# Nanobody substitutions at the surface of a DsrH family protein

A methionine flanked by acidic residues on a helix marks the site examined here, on a DsrH family protein from Methanococcales. The binder is a 125-residue nanobody. All structures and binding outcomes below come from computation, and none has been measured.

Target sequence: MTLFILLKSPFECNAIEVMEKLKDGNDGVLLAEDGIYYATTSNMRNKLRELHYKIYAMENDAHARGFETIEETELIDYDTAVDLIMEKYNQVITL

Starting nanobody: EVQLVESGGGLVQPGGSLRLSCAASGVTVSTAAIGWFRQAPGKGREFVATHYKSGGSWRTNYADSVKGRFTISRDNAGNSVYLQMNSLRAEDTAVYYCLFIEELSGSRFSLELYWGQGTQVTVSS

Modelled complex:
Amino acid sequence: MTLFILLKSPFECNAIEVMEKLKDGNDGVLLAEDGIYYATTSNMRNKLRELHYKIYAMENDAHARGFETIEETELIDYDTAVDLIMEKYNQVITL
Amino acid sequence: EVQLVESGGGLVQPGGSLRLSCAASGVTVSTAAIGWFRQAPGKGREFVATHYKSGGSWRTNYADSVKGRFTISRDNAGNSVYLQMNSLRAEDTAVYYCLFIEELSGSRFSLELYWGQGTQVTVSS
Repeated sequence: MTLFILLKSPFECNAIEVMEKLKDGNDGVLLAEDGIYYATTSNMRNKLRELHYKIYAMENDAHARGFETIEETELIDYDTAVDLIMEKYNQVITL
Repeated sequence: EVQLVESGGGLVQPGGSLRLSCAASGVTVSTAAIGWFRQAPGKGREFVATHYKSGGSWRTNYADSVKGRFTISRDNAGNSVYLQMNSLRAEDTAVYYCLFIEELSGSRFSLELYWGQGTQVTVSS
């Protein structure tokens, strides 16, 4: 199980194509900074859902960008993000 | 500037021991979530050992392949992290990376992951 961490917006690079090539079981995606826009942009969120990624987003980064909630996305804090990186997933890739 | 410098790698025979060190500057070991990951040639970076605080309690995790052989530890005074590796096997051959995760003081908007440059461990007879 791989956790992909996306920091750049989908309008800067196409991380989903790379993620698909590297898919390894029940993978997740953690959205931080401008990566939030992967979940707030309908076509990008739909691509993640179709590929069966679990979608997480840093709560503070979502709030800073004006989103109180994000559809199909679990908003998480720092402590939860550390649990994902250090315990839940066994590989971490930043894109 | 945050710097993490791994050391202690090298060539060792099967059954031998190594102690890896990760010296940190610009980040505080005592409060950070810390971990060791490794990458074998042609493979992804896999979890080895982690030590972090969750739900008010410190947690230590080891990959099943290293349980009972490897020990992670902190040296808060020296701002360093160690991985004691005993009973080494050929499959432990990899570049070993330390990872620090910290919430930046005064920053509420980013998750800060810091990786070291890596130190090579080679187990060969």

Numbering is sequential along each chain and follows no antibody scheme. Substitutions are always in the nanobody, and each mutant is compared with the parent sequence, the best design up to that point.

(1) Tyr52→Asn/Arg59→Lys alters two CDR2 residues. Tyr52 lies against target Val82, Asp83 and Met86 and hydrogen-bonds to Asp83 and Glu87, while Arg59 forms a salt bridge with Glu87. Predicted affinity decreases. Asn52 keeps the Asp83 bond, but Lys59 only grazes Glu87, so weaker engagement of that glutamate may contribute.

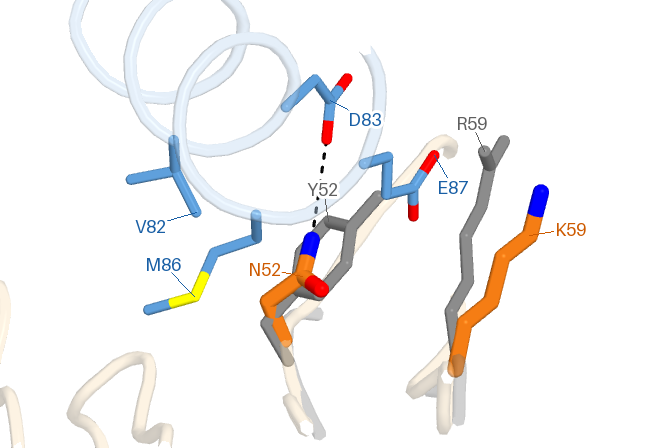
Tyr52→Asn/Arg59→Lys near target Val82, Asp83, Met86 and Glu87, with old side chains gray, new ones orange and target residues blue. Here and below, any dashes link polar atoms that lie close in one sampled model; some don't hold up in repeat predictions, and the text doesn't count them.

(2) Leu104→Thr/Glu112→Arg changes CDR3, where Leu104 has no stable contact and Glu112 sits near the like-charged target Glu33. Predicted binding is improved, and this mutant becomes the parent sequence. Thr104 brushes target Tyr78, Arg112 has no steady partner, and nanobody Trp115 gains contacts with target Val92 and Thr94. Relief of charge repulsion is a plausible cause, though neither substitution is tested alone.

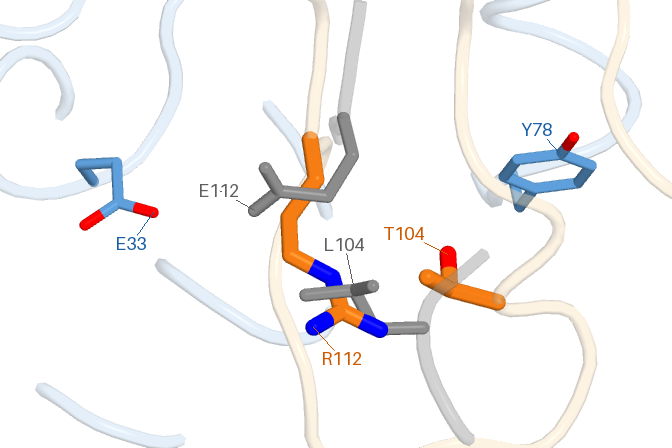
Leu104→Thr/Glu112→Arg with target Glu33 and Tyr78.

(3) Leu113→Gln replaces a CDR3 residue in light contact with target Ile5, Ile85 and Thr94. The mutant is predicted to bind far worse, and its position on the target becomes uncertain. A polar amide probably suits this largely hydrophobic patch poorly.

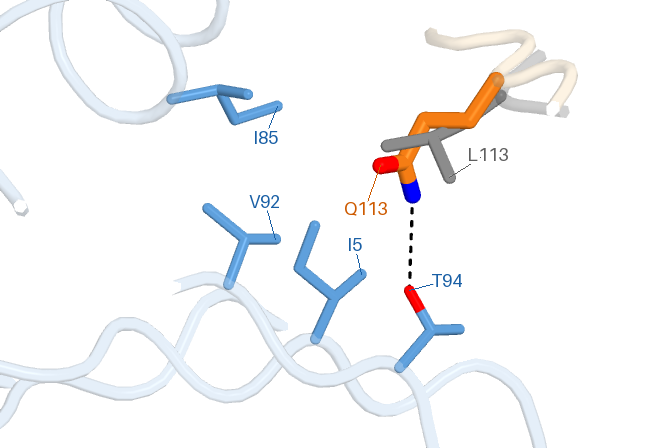
Leu113→Gln with target Ile5, Ile85, Val92 and Thr94.

(4) Tyr52→Ser/Arg59→Lys/Phe109→Leu revisits the residues facing target Val82, Asp83, Met86 and Glu87, and adds one that skims target Asn60. It ranks lower. Lys59 retains the Glu87 salt bridge and Leu109 rests against Asn60, but Ser52 scarcely reaches Val82 and Met86, and nanobody Trp115 loses its contacts. Together with mutant 1, this suggests that position 52 needs a large side chain, although both mutants also carry Lys59.

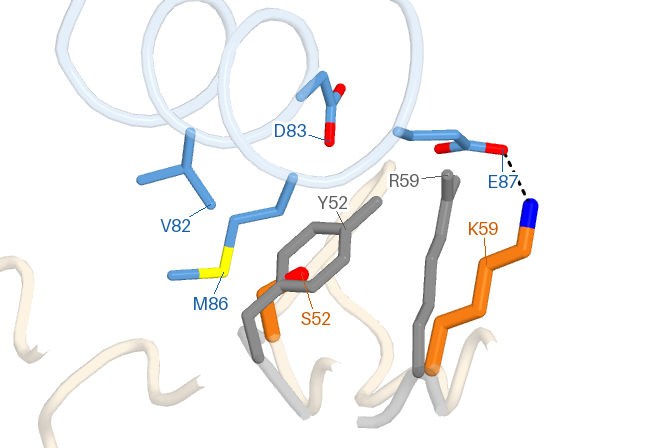
Tyr52→Ser/Arg59→Lys with target Val82, Asp83, Met86 and Glu87.

(5) In Tyr52→Trp/Ser54→Arg/Phe109→Lys, the outgoing tyrosine covers target Val82, Asp83 and Met86, the serine hydrogen-bonds to Asp83, and the phenylalanine grazes Asn60. Predicted affinity increases, and all three substitutions are retained. Trp52 spans Val82, Met86 and Glu87 while bonding to Asp83, Arg54 forms salt bridges with Asp79 and Asp83, and the Lys109 backbone bonds to Asn60. Nanobody Arg112 now pairs with target Glu33. Added positive charge probably suits this acidic surface, but the contributions cannot be separated.

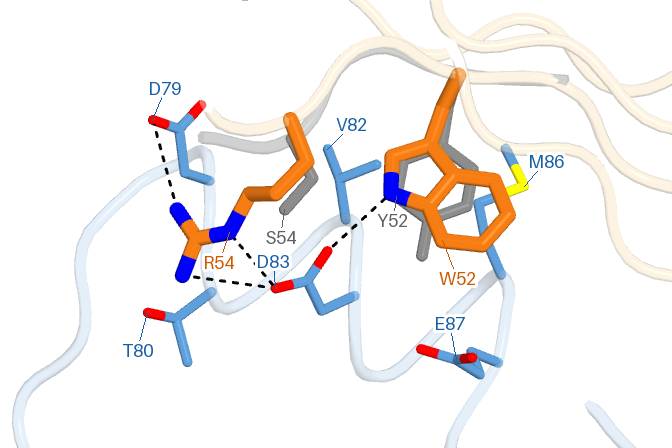
Tyr52→Trp/Ser54→Arg with target Asp79, Val82, Asp83, Met86 and Glu87.

(6) Ile34→Val/Glu102→Leu/Leu113→Trp changes residues that lightly touch target Met86 and Tyr78 and, in the case of Leu113, sit against Ile5. Predicted binding is sharply reduced. Val34 and Leu102 remain marginal, while Trp113 extends to target Leu7 as well as Ile5. The indole may be too bulky here despite its added contact.

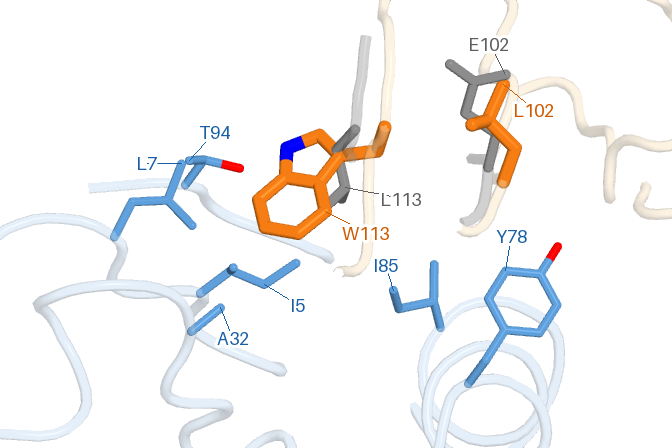
Glu102→Leu/Leu113→Trp with target Ile5, Leu7, Tyr78 and Ile85.

(7) Thr50→Ile/Leu99→Thr concerns target Met86. Thr50 touches it and hydrogen-bonds to its backbone, while Leu99 skims it and Ile85. The mutant ranks far worse. Both new residues contact Met86, but the hydrogen bond disappears, as do framework bonds from nanobody Gly44 and Phe47 to target Gln91 and Asn90. The larger isoleucine may unsettle the docking.

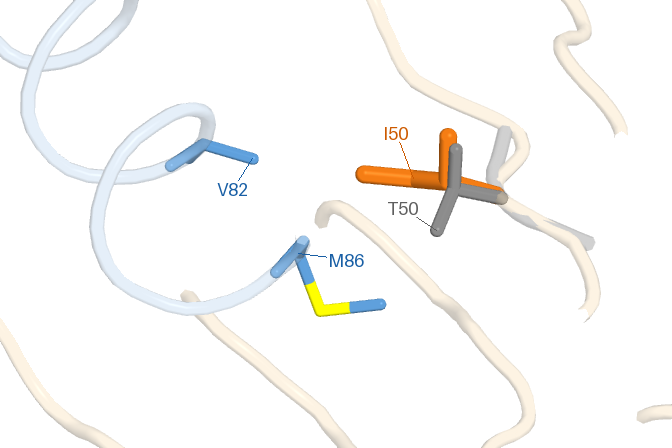
Thr50→Ile with target Val82 and Met86, the earlier binder overlaid on the new pose.

(8) Thr50→Tyr/Arg54→Tyr replaces the threonine at target Met86 and the arginine paired with Asp79 and Asp83. Predicted affinity decreases steeply. Tyr50 reaches Met86 and bonds to Glu87, Tyr54 touches Asp79 without a salt bridge, and nanobody Trp52 loses its bond to Asp83. Crowding at position 50 and the lost charge are both possible causes.

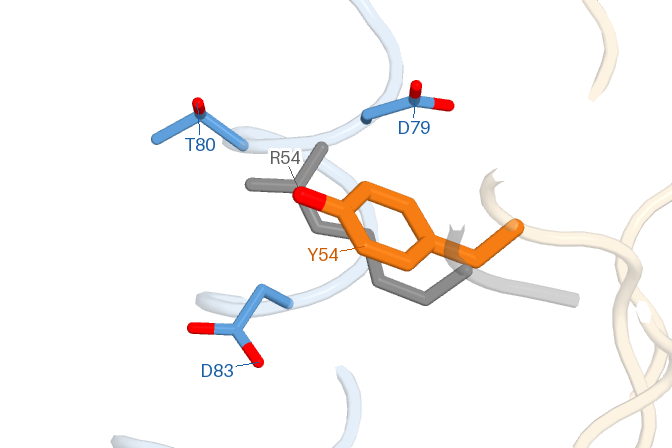
Arg54→Tyr with target Asp79, Thr80 and Asp83.

(9) Thr50→Ile/Glu103→Tyr again removes the threonine bonded to target Met86, along with a glutamate lying against Tyr78. This combination is predicted to bind much worse. Ile50 still touches Met86 and Tyr103 adds target Met58, but the pose shifts and the framework bonds of Gly44 and Phe47 are lost again. That recurring loss points toward the shared isoleucine.

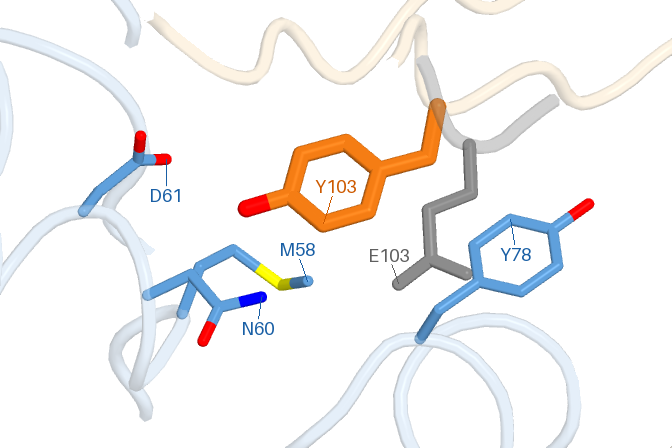
Glu103→Tyr with target Met58, Asn60, Asp61 and Tyr78.

(10) Lys109→Tyr/Leu113→Pro alters the lysine whose backbone bonds to target Asn60 and the leucine against Ile5. The mutant ranks lower. Tyr109 keeps the bond and adds contact with Asn60, and Pro113 still meets Ile5. The contacts do not explain the decline, although proline may constrain the loop unfavorably.

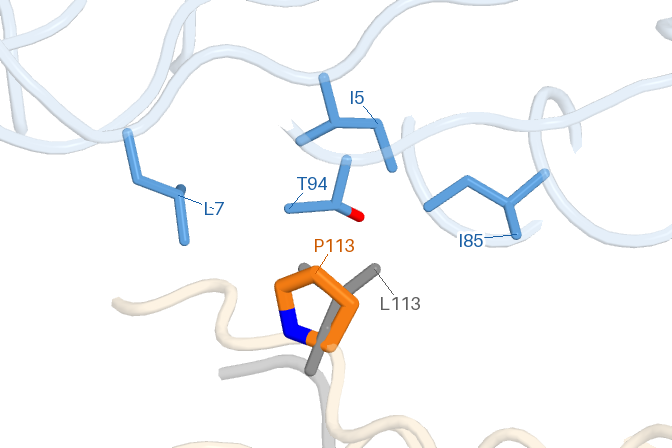
Leu113→Pro with target Ile5, Leu7, Ile85 and Thr94.

(11) Ile101→Val shortens a CDR3 side chain that contacts target Tyr78, Ile85 and Met86, with its backbone bonded to Tyr78. Predicted binding is improved, and Val101 enters the parent sequence. Valine preserves these contacts, while the salt bridge from nanobody Arg59 to target Glu87 lapses. No new contact accounts for the gain; the smaller residue may simply fit more easily.

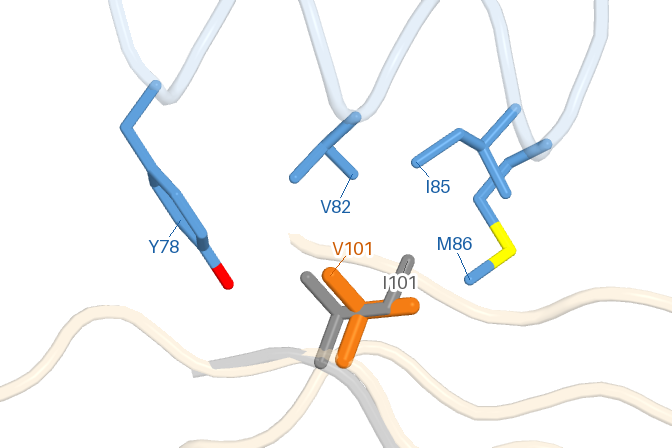
Ile101→Val with target Tyr78, Val82, Ile85 and Met86.

(12) Leu111→Tyr replaces the leucine resting against target Met58 and Tyr78. Predicted affinity decreases greatly, and no reliable binding arrangement emerges. The hydrophobic recess probably cannot accommodate a longer ring with a polar tip.

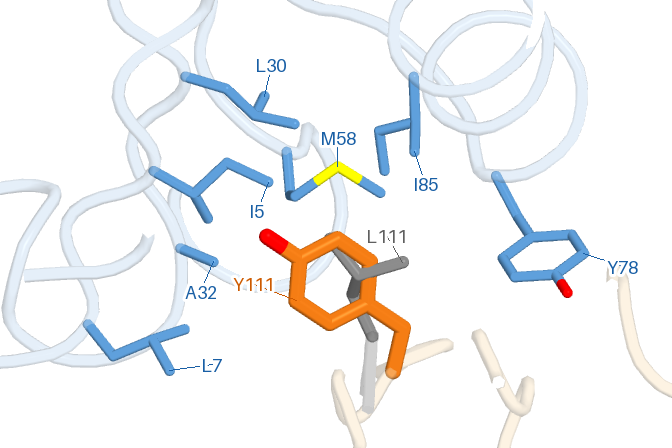
Leu111→Tyr overlaid on the earlier design's pose, with target Leu30, Met58, Tyr78 and Ile85.

(13) Glu102→Leu, now made alone, changes a residue that only brushes target Tyr78. Predicted binding is essentially unchanged, and the parent sequence stays. Leu102 is equally peripheral, which suggests that the loss in mutant 6 arose from Trp113 or Val34.

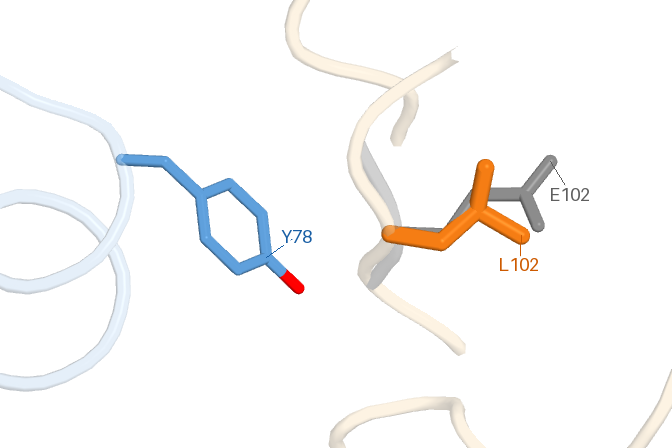
Glu102→Leu with target Tyr78.

(14) Thr50→Ala/Arg54→Ser removes the hydrogen bond to the target Met86 backbone and a salt bridge to Asp83, restoring the original serine. The mutant ranks higher and becomes the parent sequence. Ala50 still touches Met86, and Ser54 contacts Asp79 and bonds to Asp83. Within the nanobody, Phe47 now reaches Met86, the Gly55 backbone bonds to Asp79, and Arg59 pairs with Asp83. A small residue at 50 may let the helix settle closer, consistent with the isoleucine and tyrosine mutants. Evidently neither the Thr50 hydroxyl nor the Arg54 charge is essential.

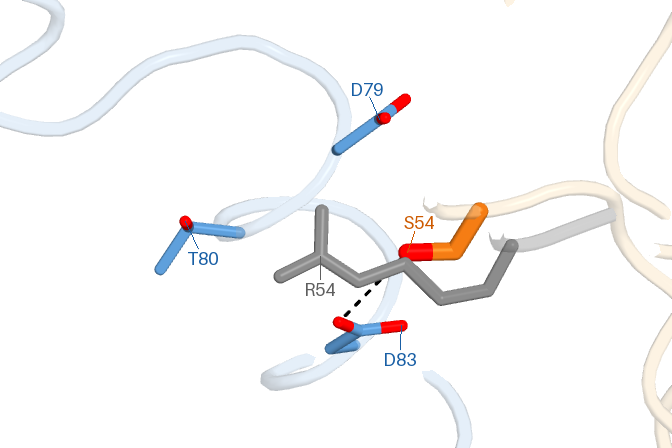
Arg54→Ser with target Asp79, Thr80 and Asp83.

(15) Leu99→Arg/Arg112→Pro/Leu113→Phe replaces a leucine grazing target Ile85 and Met86, the arginine paired with Glu33, and the leucine against Ile5. Predicted binding is drastically reduced, with no dependable placement of the nanobody. Charge beside hydrophobic residues, the lost salt bridge and extra bulk at 113 could each contribute.

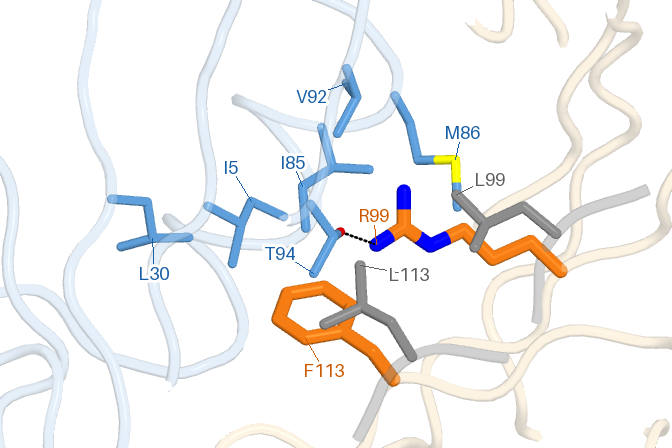
Leu99→Arg/Leu113→Phe with target Ile5, Ile85, Met86 and Val92.

(16) Ala33→Val/Leu111→Ile changes the CDR1 alanine against target Val82 and the leucine against Met58 and Tyr78. The mutant is predicted to bind worse. Both new residues keep those partners, but nanobody Val101 loses Val82 and Ile85, and Gly55 loses its bond to Asp79. The β-branched side chains may displace their neighbors.

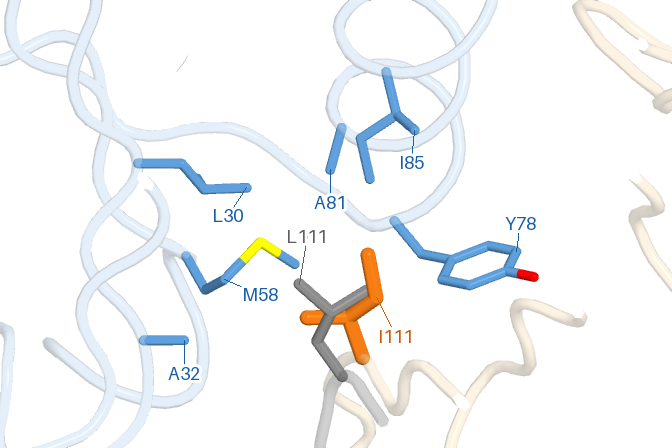
Leu111→Ile with target Leu30, Met58, Tyr78 and Ile85.

(17) Trp52→Tyr/Gly55→Tyr/Arg59→Asn alters CDR2 at the tryptophan spanning target Val82 to Glu87, the glycine bonded to Asp79, and the arginine paired with Asp83 and Glu87. It ranks about level and is not adopted. Tyr52 covers Val82, Asp83 and Met86, and Asn59 has no stable contact. Tyr55 keeps the backbone bond and adds hydrogen bonds to target Asp77 and Thr80, possibly offsetting the lost salt bridges.

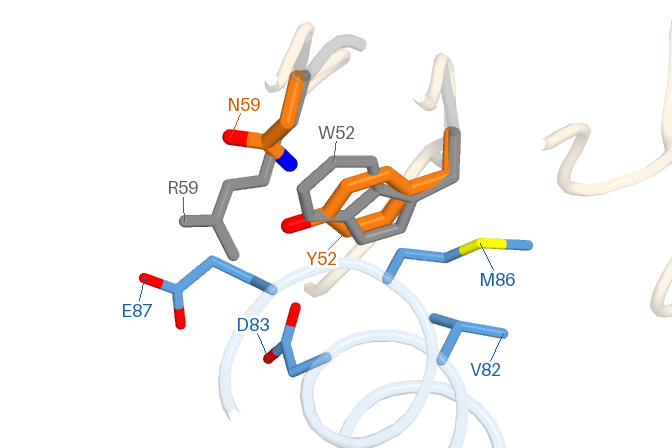
Trp52→Tyr/Arg59→Asn with target Val82, Asp83, Met86 and Glu87.

(18) Val101→Met/Leu113→Gly replaces the valine against target Val82 and Ile85 and the leucine against Ile5. Predicted affinity decreases. Met101 keeps the backbone bond to Tyr78 and also reaches Met86, but Gly113 has no lasting contact, and several polar interactions elsewhere disappear. Leaving Ile5 uncovered is a likely cost, and the longer methionine may add another.

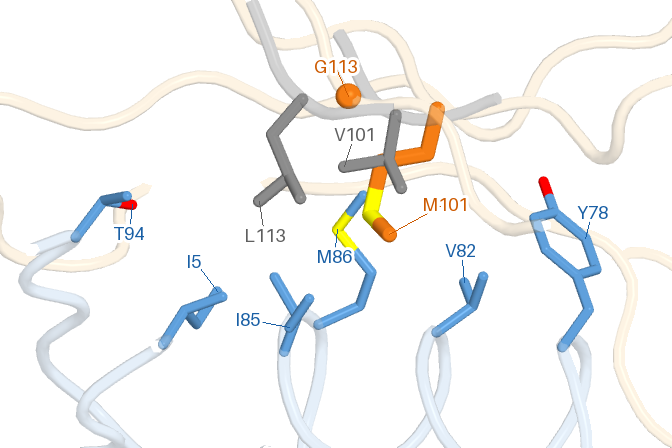
Val101→Met/Leu113→Gly with target Ile5, Tyr78, Val82, Ile85 and Met86.

(19) Ser54→Gly/Leu99→Asp/Arg112→Gly removes the serine bonded to target Asp83, the leucine near Ile85 and Met86, and the arginine paired with Glu33. The mutant ranks far lower. Gly54 hardly touches Asp83, Gly112 has no steady partner, and Asp99 places a negative charge beside hydrophobic residues on an acidic target. These effects probably add up.

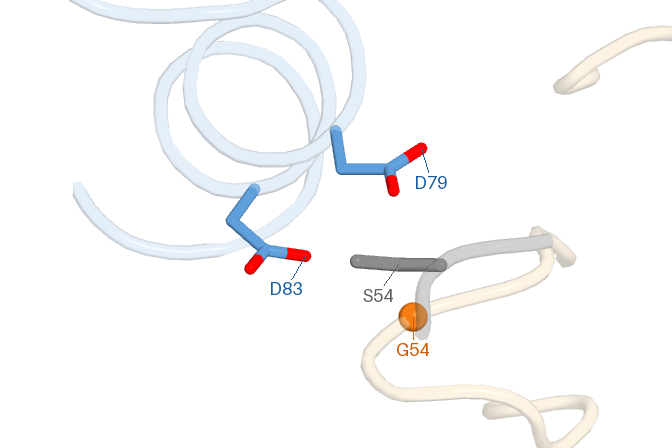
Ser54→Gly with target Asp79 and Asp83.

The best design is mutant 14, which differs from the start by Thr50→Ala/Tyr52→Trp/Ile101→Val/Leu104→Thr/Phe109→Lys/Glu112→Arg. It is predicted to bind far better than the starting nanobody, and its interface is modelled with confidence.

Final nanobody: EVQLVESGGGLVQPGGSLRLSCAASGVTVSTAAIGWFRQAPGKGREFVAAHWKSGGSWRTNYADSVKGRFTISRDNAGNSVYLQMNSLRAEDTAVYYCLFVEETSGSRKSLRLYWGQGTQVTVSS

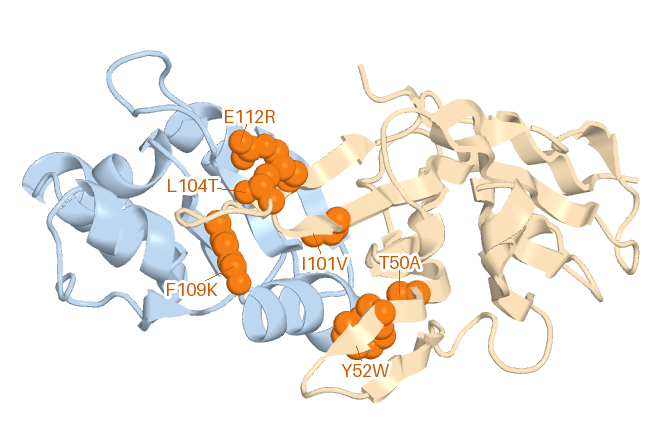
The final complex, with the target pale blue, the nanobody pale orange and side chains that differ from the start shown as orange spheres.

Along the target helix bearing Val82, Ile85 and Met86, the predictions favor small nanobody residues at 33 and 50, an aromatic ring at 52 and a compact valine at 101. They favor leucine at 111, against target Met58 and Tyr78, and at 113, against target Ile5. Around this hydrophobic center, the preferred design meets target Asp83 and Glu87 with Ser54 and Arg59, and target Glu33 with Arg112, although the Arg59 salt bridges appear replaceable. Framework residues 44, 45 and 47 hydrogen-bond to the target stretch from Asn90 to Val92, supported by Phe37 and Trp115.

The predictions disfavor tyrosine at 111 and glutamine at 113 most directly. Evidence from combined substitutions also argues against bulk at 50, small side chains at 52, polar or charged residues at 99, other replacements of Leu113, and negative charge facing target Glu33.